Q: The target is a helix-turn-helix domain-containing protein from Bacteroidaceae.

Target sequence: MNLSAHHLTQIVKLVTGQSVSDFIFEMLFSEARNLLTHSKLSIQEIATTLNFSDQSSFGKFFKRKAGVSPVDFRKDIVFVEEE

Starting minibinder: MSTKEEVVEELARRMFEIAEKLAEDEGDEEEFPKGAIQYAVVQLVKKIERVFDEEELREILRRL

A model of the two together, with the target as the first chain:
Amino acid sequence: MNLSAHHLTQIVKLVTGQSVSDFIFEMLFSEARNLLTHSKLSIQEIATTLNFSDQSSFGKFFKRKAGVSPVDFRKDIVFVEEE
Amino acid sequence: MSTKEEVVEELARRMFEIAEKLAEDEGDEEEFPKGAIQYAVVQLVKKIERVFDEEELREILRRL
């Protein structure tokens, strides 16, 4: 696996400019923000949509990346956009 | 005939297997849900397909 994983990482960096892990996290985070901003899905529904095992796992991931919880992130958007 | 399409599909399957294993090896602190990995792999394959021709894709697949 190590040589295959190394080769995949090299290809991903060539094409995207990021490591495999960073690319996956960035895609997840971007989609999470998109759903929080542009949909009315509950936090639970977003976690399910992104195939997290539960809302808690999604919340921890999101807070680590954004610095705030999904709920708080959405509240800031609501103050700006009126729904 | 569409041998590039077949190479792309095999590449996607192989990349998903590798990415899933990489996610498992990083431990539970950075959980990679399978749906997110699948979504990311689909996006990645689209980018690779635009950069490389069939021969290059076959070589990438051979290395993986």

All structures and binding outcomes here are computed predictions, not measurements.

What happens with E31Y and A36P in the binder?

A: The modelled interaction gets much stronger, and this variant becomes the reference. In the binder's loop, E31 only grazes the target, whereas Y31 lies against target K60 and R64, whose long side chains can suit an aromatic ring. In helix 2, P36 keeps alanine's contact with target L28 and adds N51 and F52. Binder F32 also gains target L28 and F61. Either replacement, or both, could account for the gain.

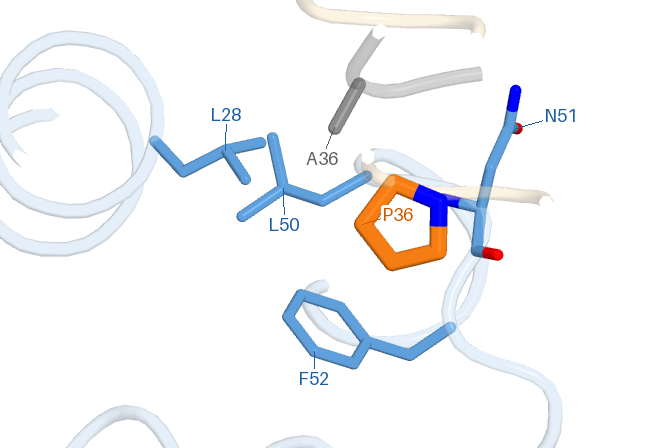
A36P beside target L28, L50, N51 and F52, with the old side chain gray, the new one orange and target residues blue. Here and below, any dashes link polar atoms that lie close in one sampled model; the text counts only contacts that most of the models share.

Q: What does P36L do?

A: It is predicted to be strongly deleterious, so P36 stays. Proline fits against target L28, N51 and F52, while the leucine variant cannot be placed reliably. The site may have too little room for a longer, branched side chain.

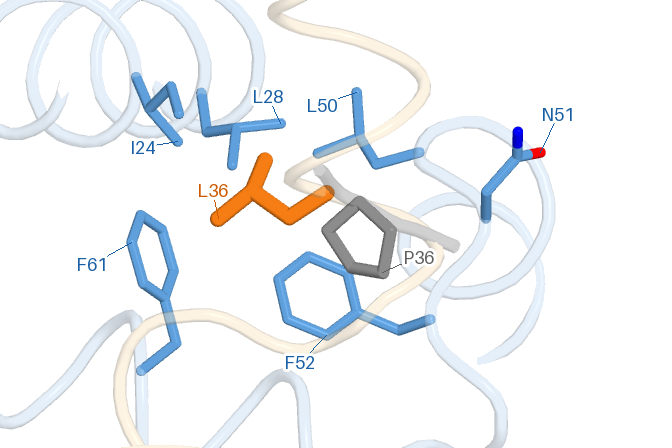
P36L laid onto the earlier design's pose, near target I24, L28, N51 and F52.

Q: How about I18L, K47R and L64F together?

A: This variant is expected to be a far weaker binder and is set aside. In the reference, I18 in helix 1 meets target S4, A5 and L8, and K47 in helix 2 meets target F23. The terminal L64 rests on target H7 and L8, with a backbone hydrogen bond to S4. The variant has no dependable pose, so a poor fit of the new shapes is only a guess.

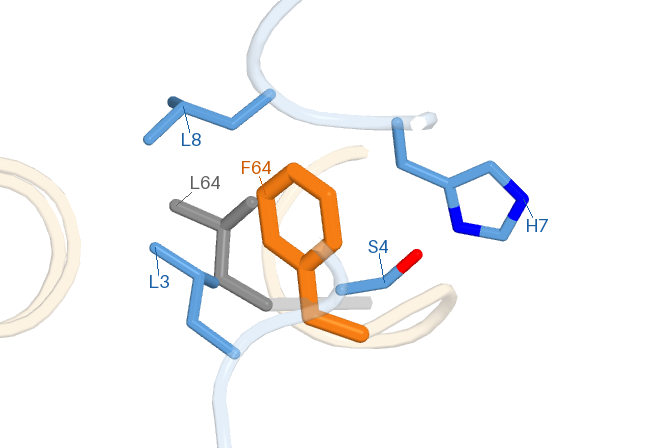
L64F among target L3, S4, H7 and L8.

Q: And I60F with L64N?

A: The pair is predicted to destabilize the complex greatly, and the reference stands. Binder I60, in helix 3, normally touches target I11, near the patch covered by L64. Phenylalanine adds bulk and asparagine removes hydrophobic surface. Either might hurt, but the variant's placement is too uncertain to tell.

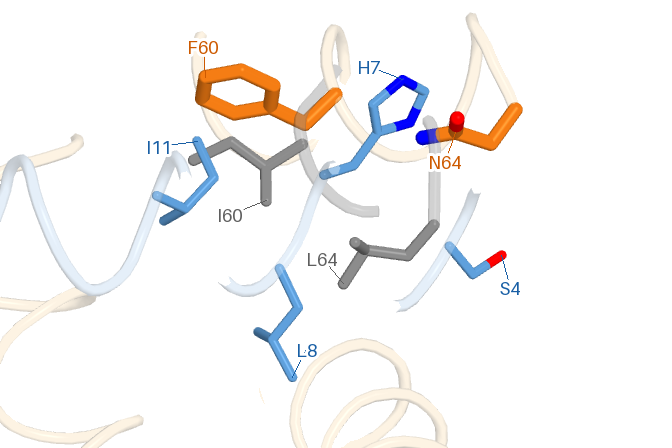
I60F and L64N laid onto the earlier design's pose, by target S4, H7, L8 and I11.

Q: What comes of L22I in helix 1?

A: It is predicted to improve binding and is carried forward. Both side chains sit against target A5 and V20, so the contacts do not explain the gain. Isoleucine branches closer to the backbone and may fit this small hydrophobic patch more snugly.

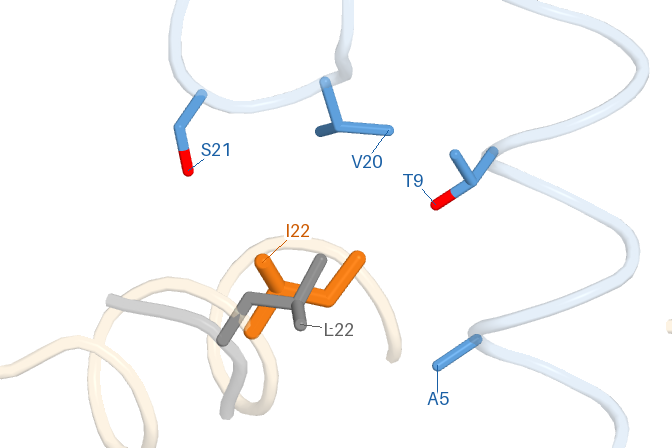
L22I next to target A5, T9, V20 and S21.

Q: What about G35Y in helix 2?

A: The modelled interaction gets much weaker, so glycine remains. G35 just brushes target L50 and N51, and tyrosine finds no consistent partner. Other contacts shift: binder Y31, A40 and Q43 gain some, but binder F32 loses target I24 and L28, and binder Y39 loses target L28. Making room for the ring may disturb the neighboring packing.

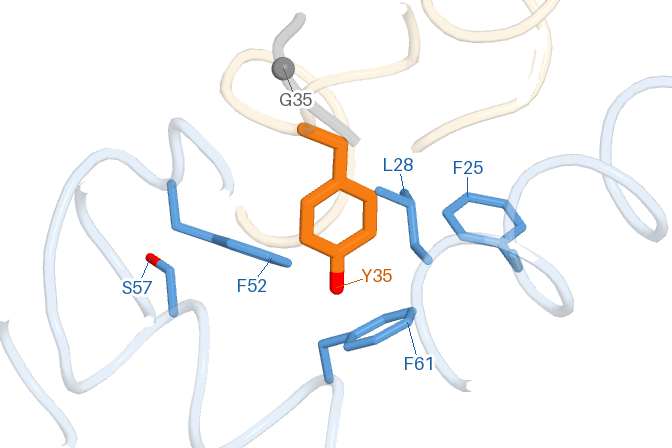
G35Y with the old binder laid onto the new pose, near target F25, L28, F52 and F61.

Q: How do M15A and F32L fare?

A: Together they are predicted to be highly beneficial, giving a new reference. In helix 1, A15 still touches target L8, as methionine does. In the loop, L32 keeps target I24, F25 and F61 but gives up target L28. No new partner explains the improvement. Smaller side chains might let the surfaces settle together, though neither replacement is tested alone.

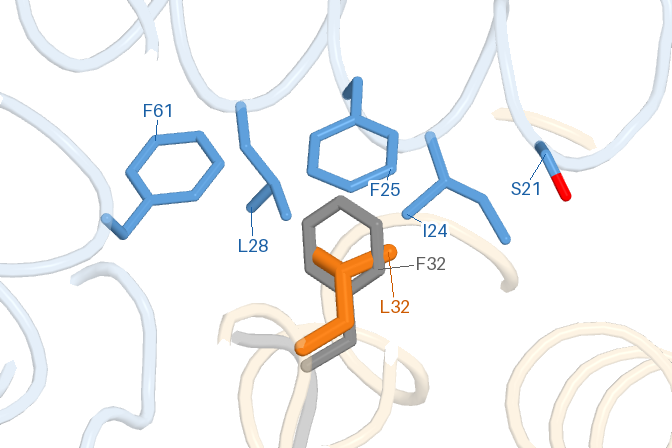
F32L beside target I24, F25, L28 and F61.

Q: What is the effect of K21E, A23V and D28L?

A: They are predicted to stabilize the complex, and all three join the reference. Binder position 21 has no lasting target contact either way, while V23 newly grazes target I24. Binder loop residue 28 lies against target F25 before and after. Leucine should suit that aromatic neighbor better than charged aspartate, a plausible contribution that this variant does not isolate.

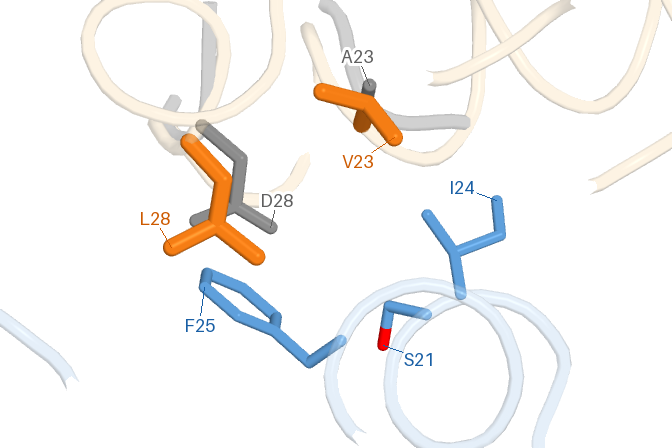
D28L and A23V near target S21, I24 and F25.

Q: Suppose the binder takes L28M, K47L and I48F?

A: The combination is predicted to be neutral and is not kept. M28 retains target F25 and adds R64. In helix 2, position 47 trades target F23 for V15, and F48 reaches target V15 as well as I11. The binder's own F52 also picks up target I11. The extra hydrophobic contact brings no evident net benefit.

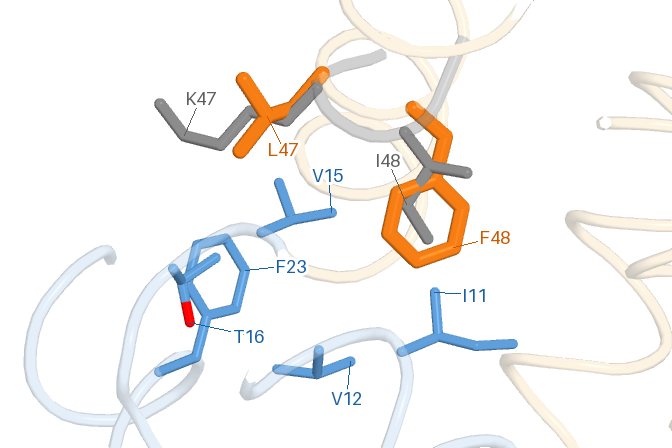
I48F and K47L alongside target I11, V12, V15 and F23.

Q: What about L32I with P36I?

A: These are predicted to impair binding severely, so both are dropped. I32 holds target I24 and F25 but loses F61, and I36 holds target L28 but loses N51 and F52. Binder E30 and Y31 also part from target K60, although binder P33 and A40 gain contacts. Branching near the backbone may fit poorly where the loop meets helix 2.

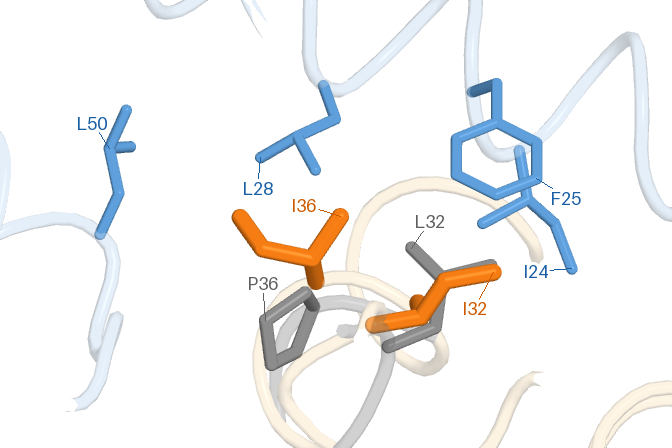
P36I and L32I with the old binder laid onto the new pose, by target I24, F25, L28 and L50.

Q: And I37T on its own?

A: The variant is expected to be a much weaker binder, and I37 stays. This helix 2 isoleucine hardly reaches target I24, and threonine actually makes fuller contact with it. However, target N51 switches from binder P36 to P33, and binder E30 loses its salt bridge to target K60. Isoleucine may support the binder's local shape in a way that smaller, polar threonine cannot.

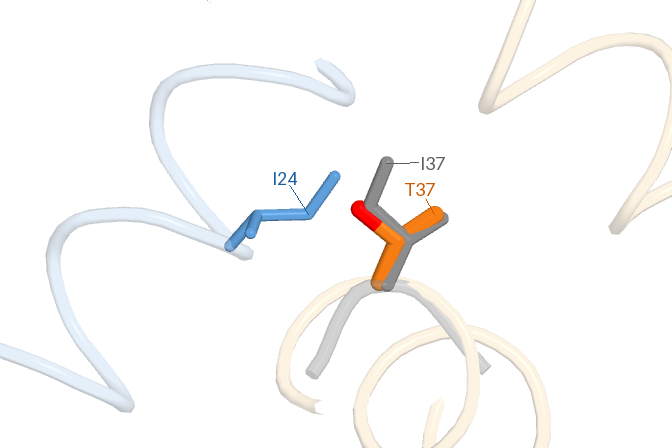
I37T near target I24, with the old binder laid onto the new pose.

Q: What does R63N do in helix 3?

A: The modelled interaction is about as strong as before, and the reference keeps R63. Arginine rests against target H7 and makes a backbone hydrogen bond to it. Asparagine preserves only the bond, suggesting that the side-chain packing adds little.

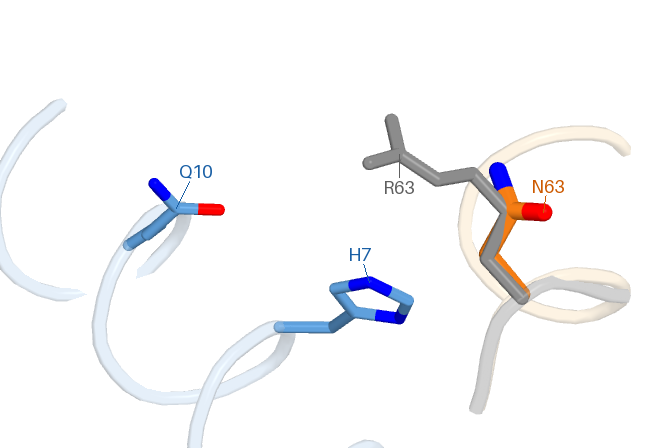
R63N beside target H7 and Q10.

Q: How about E30Q and K47Q?

A: They are predicted to be neutral, so the reference is unchanged. In the loop, uncharged Q30 gives up the salt bridge with target K60 and only skims that residue. Q47 leans on target F23 as lysine does, probably through its methylene groups. Neither binder charge appears essential.

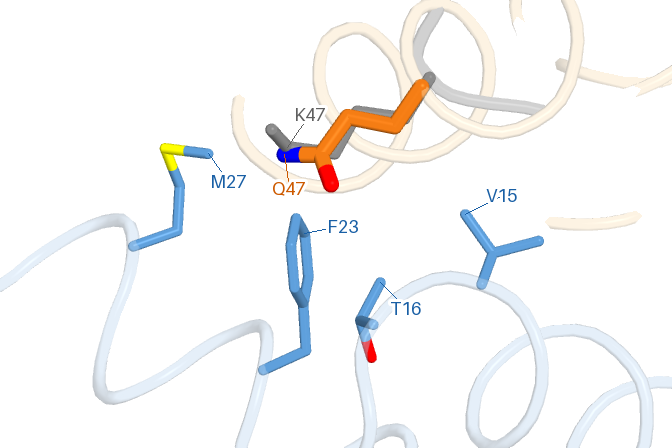
K47Q near target V15, T16, F23 and M27.

Q: What follows from E21S with Y39I?

A: This variant is expected to bind about as well as the reference and is not adopted. S21 comes just within reach of target N2. In helix 2, Y39 spans target M27, L28, E31, L50 and N51 and hydrogen-bonds to that glutamate, whereas I39 retains only target L28 and N51. Binder E30 also packs less against target K60. The contacts do not explain why these losses cost so little.

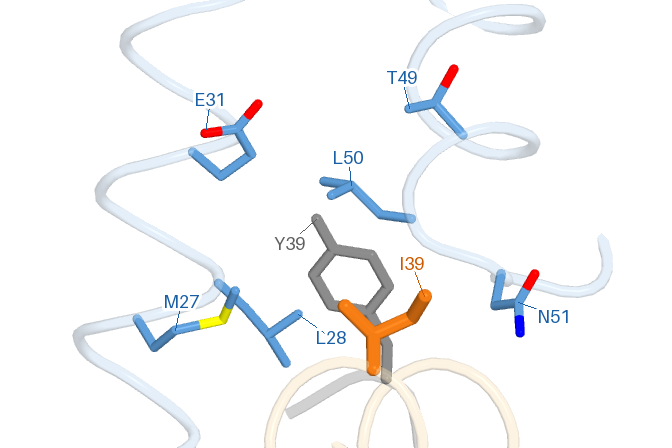
Y39I among target M27, L28, E31, L50 and N51.

Q: And R13K, P36A and Y39F?

A: The set is predicted to be deleterious and is left behind. Binder position 13 has no regular target partner in either form. A36 only brushes target I24 and L28, losing proline's hold on N51 and F52. F39 keeps target M27 and E31 but lacks the hydrogen-bonding hydroxyl, and binder E30 separates from target K60. Since position 39 tolerates isoleucine, losing proline is the likelier cause, though that is an inference.

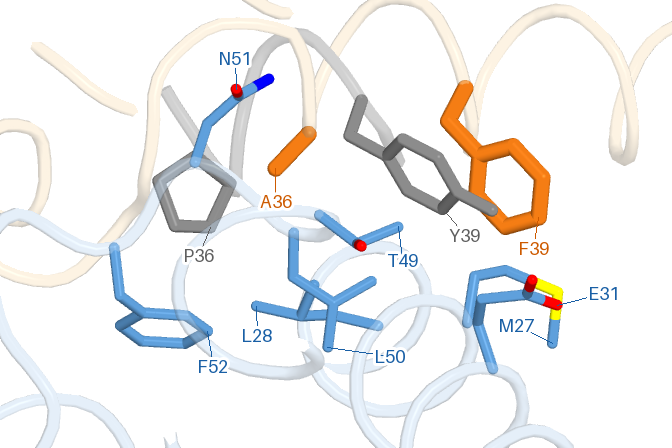
Y39F and P36A beside target M27, L28, E31, N51 and F52.

Q: What happens with I22Q and E26L in helix 1?

A: The modelled interaction gets weaker, and neither is retained. Isoleucine's packing against target A5 and V20 gives way to glancing contacts from polar glutamine, and L26 cannot reproduce glutamate's hydrogen bond to target S21. Binder E30 and Y31 also lose packing against target K60 and F25, respectively. Both replacements seem chemically mismatched, but their effects cannot be separated.

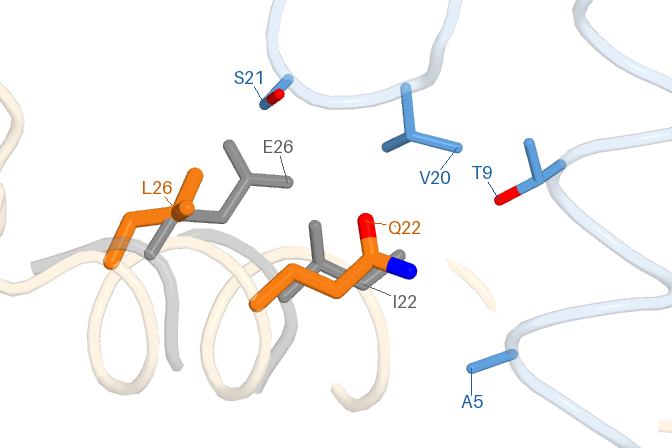
I22Q and E26L near target A5, T9, V20 and S21.

Q: What about Y31Q and L44V?

A: They are predicted to leave binding about the same, and the reference holds. Q31 keeps target F25 and R64 but loses K60, while V44 in helix 2 meets target V12 and F23 just as leucine does. Elsewhere, binder F52 gains target L14, binder A15 loses target L8, and binder E30 loses its salt bridge. An aromatic ring at position 31 seems dispensable in this setting.

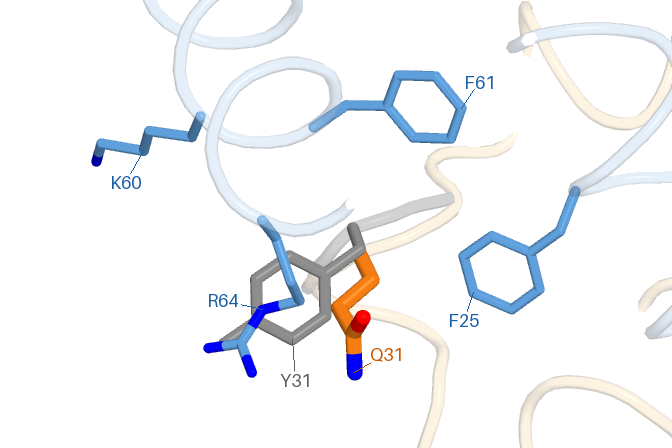
Y31Q alongside target F25, K60, F61 and R64.

Q: Which design is best overall?

A: It is the reference carrying M15A, K21E, L22I, A23V, D28L, E31Y, F32L and A36P. It is expected to be a far stronger binder than the starting design, and its interface is predicted with confidence.

Final sequence: MSTKEEVVEELARRAFEIAEEIVEDEGLEEYLPKGPIQYAVVQLVKKIERVFDEEELREILRRL

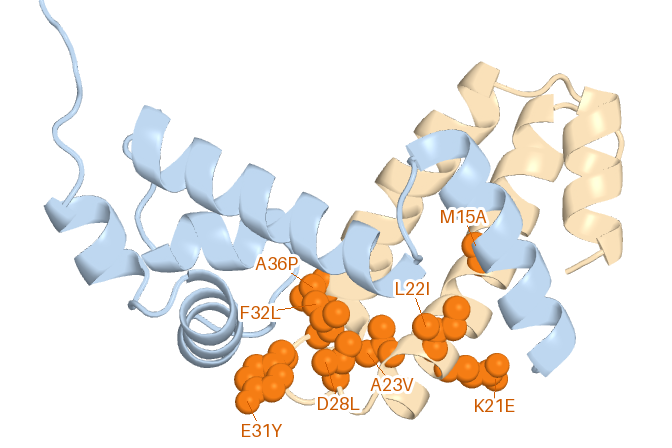
The whole final complex, with the target pale blue, the binder pale orange and side chains that differ from the start as orange spheres.

Q: What does this target want from a binder?

A: The predictions favor closely fitting hydrophobic side chains of modest size, especially where the binder's loop enters helix 2. They favor proline at 36 against target L28, N51 and F52, as every variant that removes it fares worse. Leucine at 32 against target I24, F25 and F61, leucine at 28 against target F25, and alanine at 15 against target L8 all belong to favorable combinations. Glycine at 35 and isoleucine at 37 are worth keeping despite their scant target contact.

Along helix 1, the predictions favor isoleucine at 22 against target A5 and V20, probably with a hydrogen-bond partner for target S21 at 26. Binder I18, I60 and L64 cover the target helix running from S4 to I11, and variants altering them do poorly, though only in combinations.

There appears to be more freedom at binder positions 21, 30, 31, 39, 44, 47, 48 and 63, where certain replacements leave predicted binding unchanged. The things to avoid are a bulky ring at 35, leucine or isoleucine at 36, threonine at 37, and pairing a polar residue at 22 with a hydrophobic one at 26.